The target is a putative DsbA family dithiol-disulfide isomerase from Betaproteobacteria, possibly just one domain of it. The site is a helical surface and its neighboring loops, and the binder is a nanobody, numbered here straight along the chain rather than by an antibody scheme. Every structure and binding outcome below was computed, not measured.

Target: MVTNLKIDVVSDIACPWCAVGIGNLMQAIDALGIREKINLEFQPFELNPSMPVGGQDAIEHLTQKYGMDEAQVKANQANIRARAKTAGYDFHPEGRKRVYNTFNCHRLLYWALLEKGSGAQHQLKHQLLKAYFEDASDMDEINTLLNAVDRAGLDRVAAREIIQSNQYVDEVKALEREYTQAGISAVPAVIFNNQSLISGAQSVESYQNAIEKILSDSAHSS

Starting nanobody: QVQLVETGGGLVQAGGSLRLSCAASGNIFGIFYMGWYRQAPGKQRELVAAIIIDDETKYADSVQGRFTISRDNAKNAVYLQMNSLTPEDTAVYFCNALWDGGSSEPQIRTYWGQGTQVTVSS

In silico complex, binder last:
Amino acid sequence: MVTNLKIDVVSDIACPWCAVGIGNLMQAIDALGIREKINLEFQPFELNPSMPVGGQDAIEHLTQKYGMDEAQVKANQANIRARAKTAGYDFHPEGRKRVYNTFNCHRLLYWALLEKGSGAQHQLKHQLLKAYFEDASDMDEINTLLNAVDRAGLDRVAAREIIQSNQYVDEVKALEREYTQAGISAVPAVIFNNQSLISGAQSVESYQNAIEKILSDSAHSS
Amino acid sequence: QVQLVETGGGLVQAGGSLRLSCAASGNIFGIFYMGWYRQAPGKQRELVAAIIIDDETKYADSVQGRFTISRDNAKNAVYLQMNSLTPEDTAVYFCNALWDGGSSEPQIRTYWGQGTQVTVSS
Repeated sequence: MVTNLKIDVVSDIACPWCAVGIGNLMQAIDALGIREKINLEFQPFELNPSMPVGGQDAIEHLTQKYGMDEAQVKANQANIRARAKTAGYDFHPEGRKRVYNTFNCHRLLYWALLEKGSGAQHQLKHQLLKAYFEDASDMDEINTLLNAVDRAGLDRVAAREIIQSNQYVDEVKALEREYTQAGISAVPAVIFNNQSLISGAQSVESYQNAIEKILSDSAHSS
Repeated sequence: QVQLVETGGGLVQAGGSLRLSCAASGNIFGIFYMGWYRQAPGKQRELVAAIIIDDETKYADSVQGRFTISRDNAKNAVYLQMNSLTPEDTAVYFCNALWDGGSSEPQIRTYWGQGTQVTVSS
């Protein structure tokens, strides 16, 4: 039987605030004691869909995209690291080295959901975020992705075949268009019961309050 | 809403010193970065000195060893001690702050002061 609450988290691996938001959301769910009543799925969004193979230097990327200088970028990375630590992610103290294309990450996340369900997808999402932000790994290197698949308890050989093929390209692009056309322009975006949207990373308390209100407002009891 | 007010600018002879002050007011508990920038006539605004989280400092090469940035957290102020001034230091000096409300990227806010003129005569 499906749970009392459906959650879709629109997010990107390249998004440090997605790691913060996801961690805080999970802490809120745990504090409410409702984890077994939740069906949580990750949905694709690309912050940088035109990022070429090899990626871009992170400081160069952020300075060009946001008009910040190197000192401002470093300060922002340190600030985000402090926030991420309270959310359960220990970002690399020197920050990420490069920004990478994340499309293959989304193909693997789609596959994980399809083949093994939302729990497996969540584990893979967690391992990809750790590889990128905690380990500052090269996300264009296929073994980085395959190691994350292994750590999530998923089939490394199947994942290699997906990455080296066209599997799930159309499916992921269709989902990205669906959420963009629904008005999602920033991540993380948390959608409850296909109806209520909360945009941006929220505190644990804010997520708790939102979930309690949604459960209280439901005309359909659990 | 954060407001930044610079003081301490003025006219000084080459070789002299000035101390700039930037006081932050308003909703200041989200400030995570403060820095000094300058803009000479016809040039782009450039970083002079900044204090990054954990008291790490950064200086432009042209001011290294001559300028010192410091912070008074109790007063929410940053200072720029400028020694051995040269005419090339003549510019409007601006205080900058970055602010985080604890949300996603769209909630990062950038604040600038009105600027204070520093003129170094030869």

In the starting model, binder F32, Y33, I52, I53 and L98 lay along the target helix spanning A71 to N79. Binder Y37 and N96 hydrogen-bonded to target D69 and Q72, respectively. In CDR3, D100 packed against target W17, hydrogen-bonded to N79 and formed a salt bridge with R83.

The first candidate combined F to D at position 32, N to H at position 96 and S to I at position 103. The predicted effect on binding was severely detrimental. No reliable complex emerged. Putting a charge where binder F32 covered target A75, N76 and N79 may have been costly, as may disturbing N96's bond to target Q72, but the mutations could not be separated.

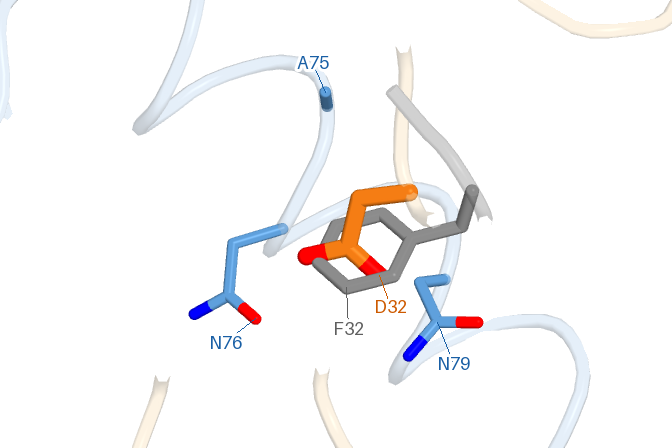
F to D at position 32, overlaid on the earlier pose beside target A75, N76 and N79, with the old side chain gray, the new one orange and target residues blue. In every panel, a dashed line is a polar contact in that particular model; only those that persist from model to model count as bonds in the text.

With F to L at position 32 alone, predicted binding went far down. The model could not place the binder with confidence. Leucine is also hydrophobic, so the patch around target A75 probably wanted the broad, flat face of a ring.

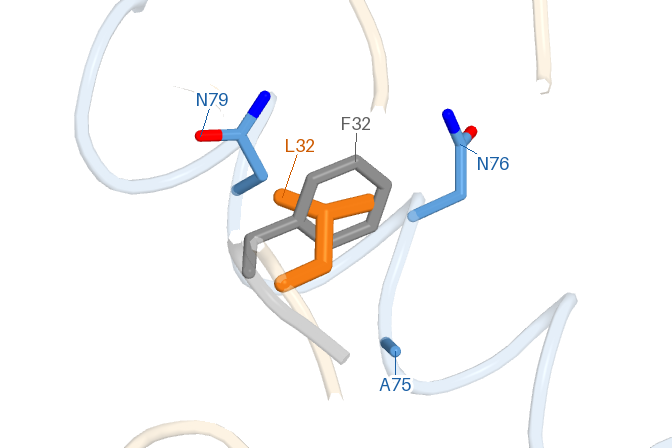
F to L at position 32, with target A75, N76 and N79.

Compared with the running best, the binder carrying F to Y at position 32 showed a predicted loss of affinity. Tyrosine kept the packing and added a hydrogen bond to target N76. Elsewhere, binder D100 traded its bonds to target N79 and R83 for one to W17, I108 reached target Y66, and Y33 left target A71. The extra hydrogen bond apparently did not pay for that rearrangement.

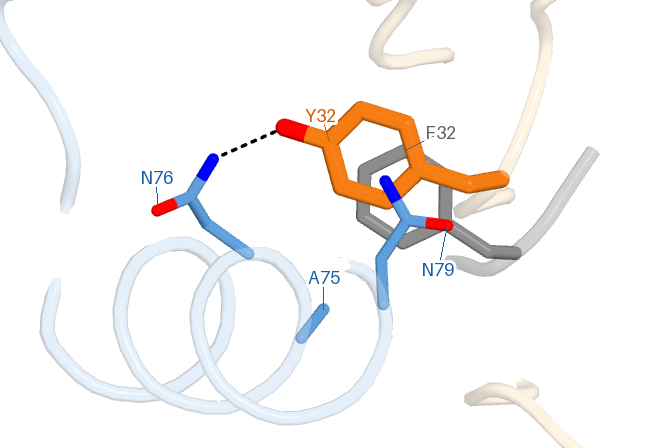
F to Y at position 32, with target A75, N76 and N79.

The next candidate, with N to T at position 96, G to I at position 102 and I to G at position 108, was predicted to bind far worse than the running best. Its placement was uncertain. Binder G102 and I108 had only grazed the target, leaving N96's bond to target Q72 as one suspect and altered CDR3 flexibility as another.

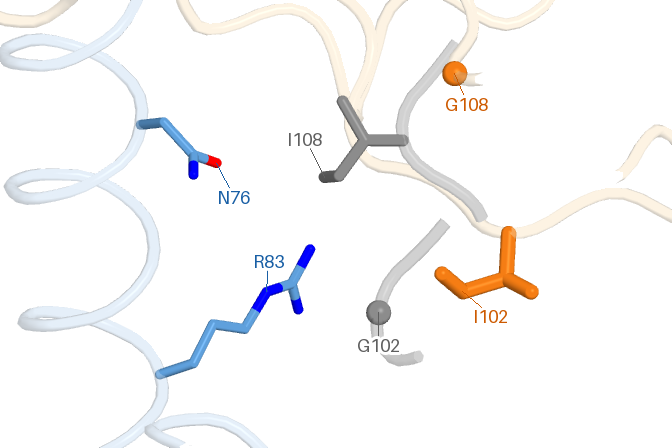
G to I at position 102 and I to G at position 108, overlaid on the earlier pose near target N76 and R83.

The modelled effect of I to E at position 52, L to T at position 98 and E to S at position 105 was strongly detrimental. No dependable pose was found. Binder I52 had rested on target K74 and A75, and L98 on Q72, so polar replacements plausibly weakened the hydrophobic cover over that helix.

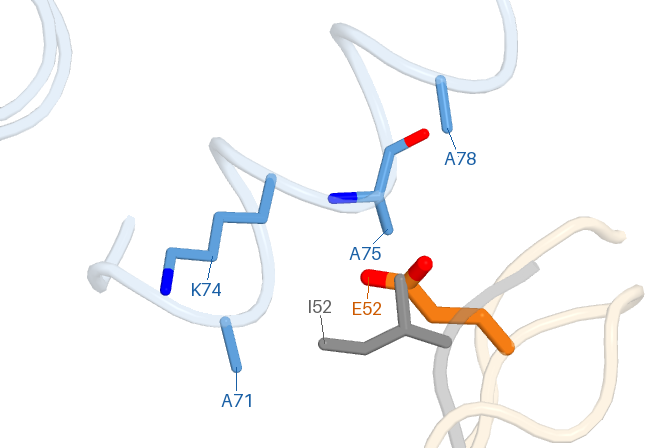
I to E at position 52, overlaid on the earlier pose near target A71, K74, A75 and A78.

With F to Y at position 32, Y to S at position 33 and I to N at position 53, predicted binding stayed about level. The binder shifted: S33 had no lasting contact, Y32 kept only target N79, N53 merely brushed it, and the bonds to target D69 and Q72 disappeared. Binder F29 perhaps compensated by reaching target R83, A201 and Q202. The starting design remained the running best.

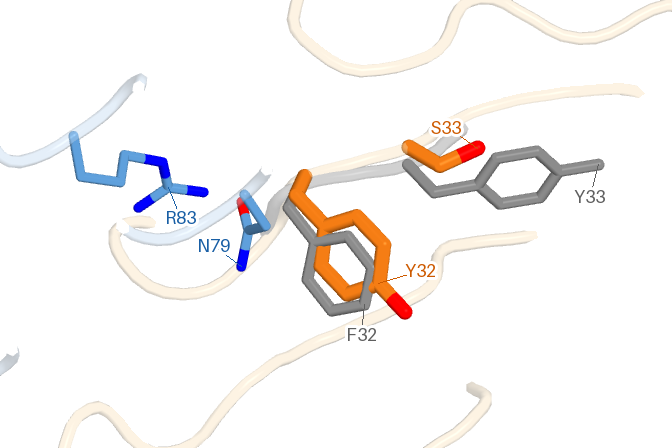
F to Y at position 32 and Y to S at position 33, with the old binder overlaid on the new pose near target N79 and R83.

Against the running best, Y to Q at position 33, I to Y at position 52 and G to D at position 102 brought a large predicted loss of affinity. Two of these altered binder residues packed on target A75, but without a trustworthy complex the cause stayed open.

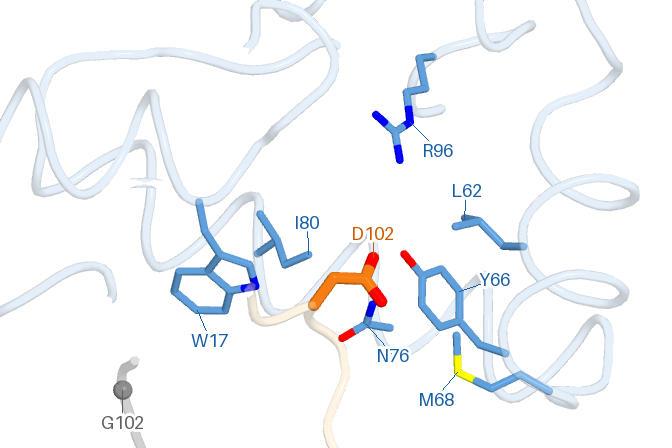
G to D at position 102, overlaid on the earlier pose among target W17, L62, Y66, M68, N76, I80 and R96.

The candidate with M to L at position 34, D to N at position 100 and S to R at position 103 was expected to bind worse than the running best. Binder N100 still packed on target W17 but lost the links to N79 and R83; a neutral amide cannot form a salt bridge. R103's new packing on target A186 and G200 seemingly fell short of compensating, and position 34 stayed out of contact.

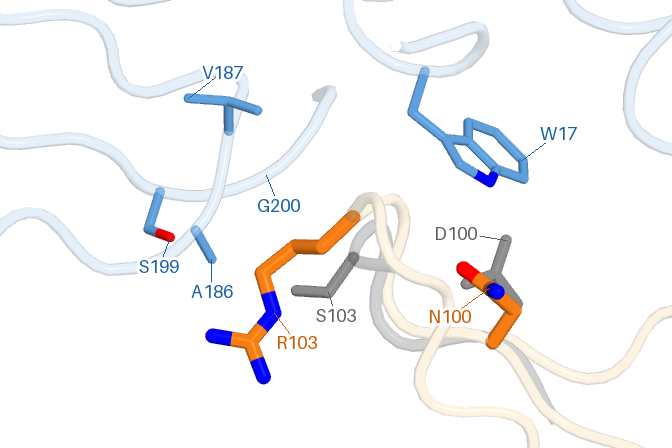
S to R at position 103 and D to N at position 100, with the old binder overlaid on the new pose near target W17, A186, V187, S199 and G200.

The computed effect of Q to P at position 107 was favorable, and this became the running best. The glutamine had made no steady contact, whereas the proline packed on target Y66, as binder I108 now did too. Proline stacks well against aromatic rings and may also have stiffened CDR3. Binder D100 swapped its bonds to target N79 and R83 for one to W17, so an improvement was possible without the salt bridge.

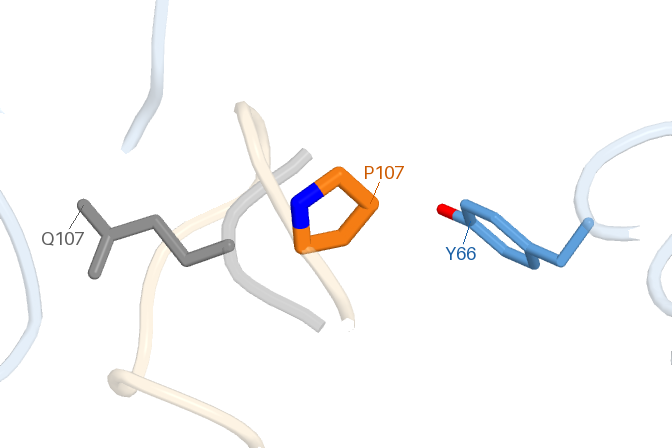
Q to P at position 107, with the old binder overlaid on the new pose beside target Y66.

When D to N at position 100 was made alone in that binder, predicted binding dropped steeply. The model no longer settled on a pose. The aspartate had been packing on and hydrogen-bonding to target W17, and asparagine is nearly the same size, which suggests the carboxylate mattered even without a modelled salt bridge.

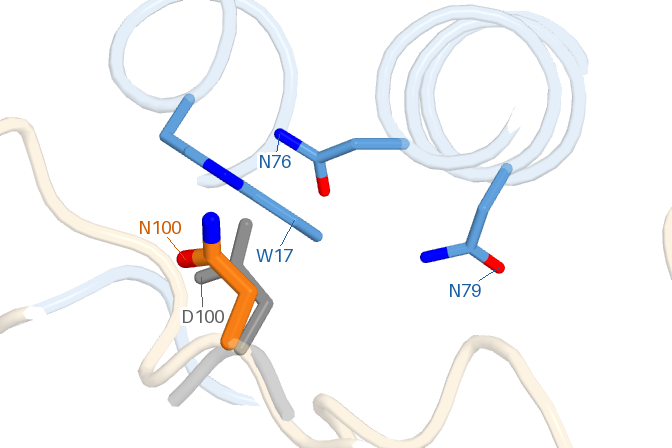
D to N at position 100, with target W17, N76 and N79.

Relative to the running best, the candidate carrying Y to F at position 33, D to L at position 100 and P to S at position 107 showed a major loss of predicted affinity. It had no credible placement. Removing both the carboxylate beside target W17 and the proline against target Y66 was a likely cause.

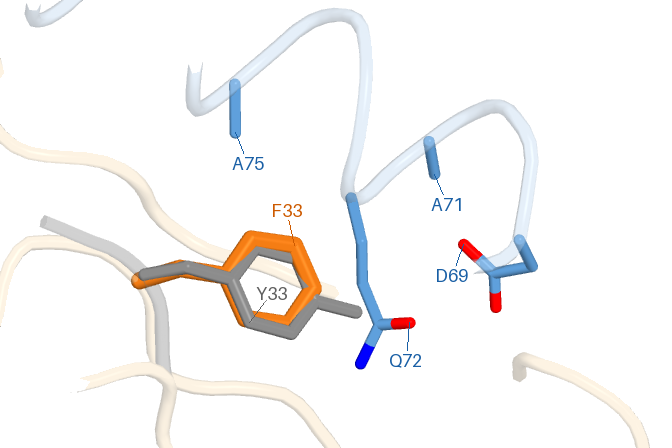
Y to F at position 33, with target D69, A71, Q72 and A75.

The candidate with Y to F at position 33, I to V at position 108 and T to K at position 110 was predicted to bind better, and replaced the running best. Binder F33 kept tyrosine's packing on target A71, Q72 and A75, so the hydroxyl looked dispensable. V108 held target M68 but released Y66. Unlike the threonine, K110 reached the backbone of target Y66 and G67, whose carbonyls suit a lysine's hydrogen-bond donor. Binder D100 also switched its bonding from W17 back to N79 and R83. No single mutation could be credited.

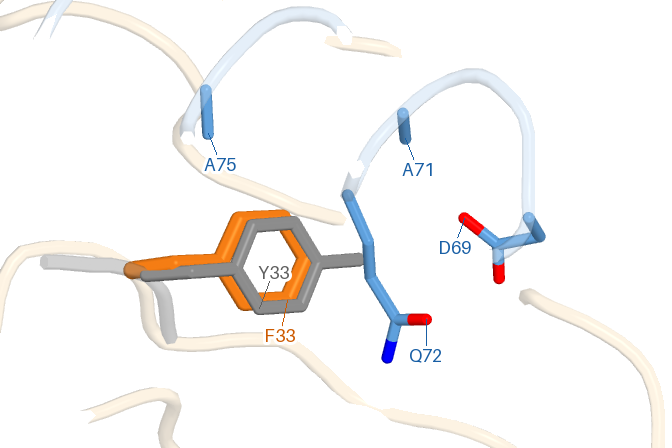
Y to F at position 33, with target D69, A71, Q72 and A75.

The predicted effect of I to W at position 53, D to Y at position 100 and V to T at position 108 was heavily detrimental. The complex could not be modelled reliably. Losing the carboxylate was again a suspect, alongside extra bulk at target A78 and a polar group against target M68.

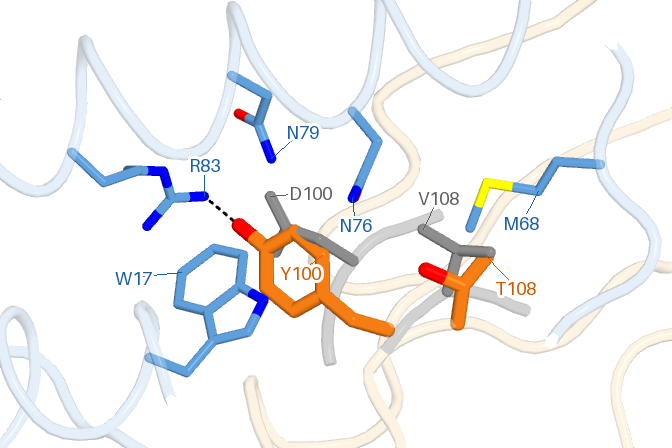
D to Y at position 100 and V to T at position 108, with target W17, M68, N76, N79 and R83.

With I to A at position 31, G to F at position 102 and P to D at position 106, predicted binding went up, giving a new running best. Binder F102 kept glycine's backbone hydrogen bond to target A201 and added ring packing on W17. Binder S104 and P107 gained backbone hydrogen bonds to target Y66 and W17, respectively, while I52 lost its packing on K74 and A75. Positions 31 and 106 made no steady contact, so F102 was the most direct explanation, though it was never tested alone.

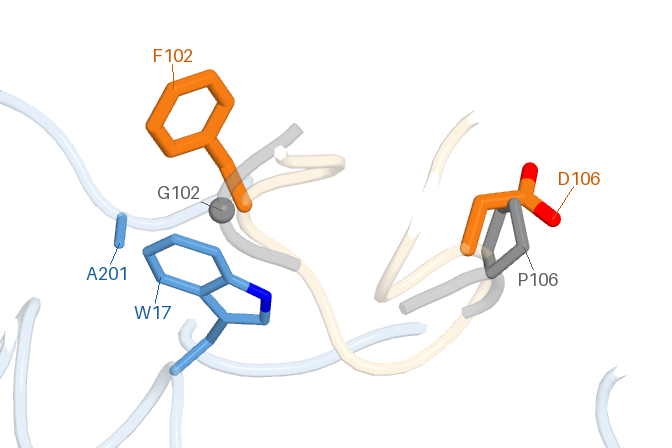
G to F at position 102 and P to D at position 106, with target W17 and A201.

Compared with the running best, the binder carrying D to W at position 100, G to W at position 101 and V to Q at position 108 showed a sharp predicted loss of affinity. No convincing pose remained. Adjacent tryptophans may have crowded target W17, D100's charge was gone, and a polar side chain replaced the valine packed on target M68 and N76.

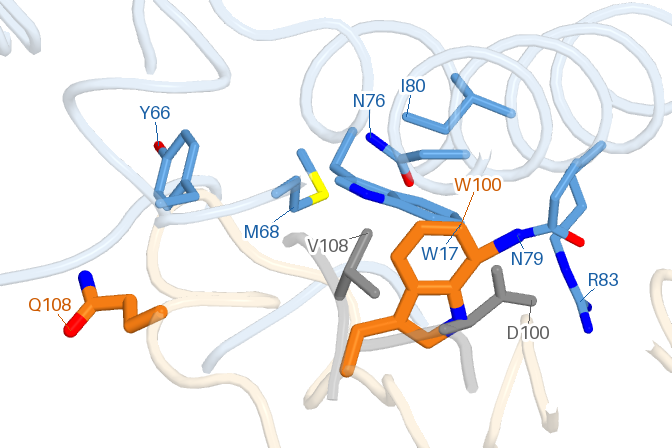
D to W at position 100 and V to Q at position 108, with target W17, Y66, M68, N76, N79, I80 and R83.

The best design overall therefore carried A31, F33, F102, D106, P107, V108 and K110. It had a confidently modelled interface and was predicted to bind far better than the start.

Final nanobody: QVQLVETGGGLVQAGGSLRLSCAASGNIFGAFFMGWYRQAPGKQRELVAAIIIDDETKYADSVQGRFTISRDNAKNAVYLQMNSLTPEDTAVYFCNALWDGFSSEDPVRKYWGQGTQVTVSS

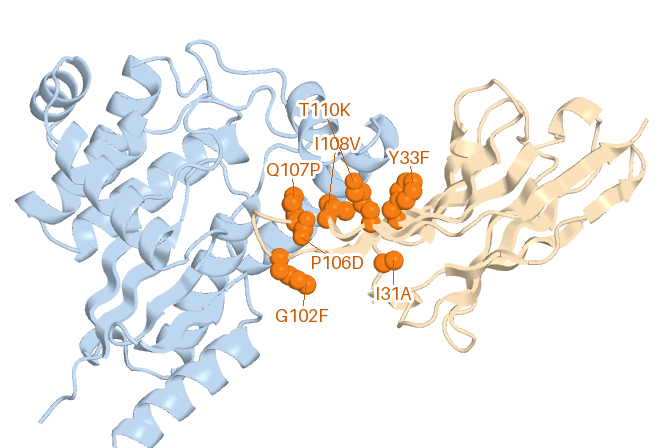
The final complex, with the target pale blue, the binder pale orange and side chains that differ from the start as orange spheres.

For this target, the predictions favor phenylalanine at binder position 32 against target A75, N76 and N79, aspartate at 100 beside W17, N79 and R83, and proline at 107 against Y66. Single mutations support those three choices. Grouped mutations more tentatively favor rings at 33 and 102, a compact hydrophobic residue at 108 against target M68, and lysine at 110 for the target's Y66 and G67 backbone.

The final model also retained binder I53 and L98 against the helix and the hydrogen bonds from Y37 and N96 to target D69 and Q72, with S104 bonding to target V187. Above all, the predictions argue against giving up the ring at 32 or the aspartate at 100: every candidate that did either was predicted to bind worse.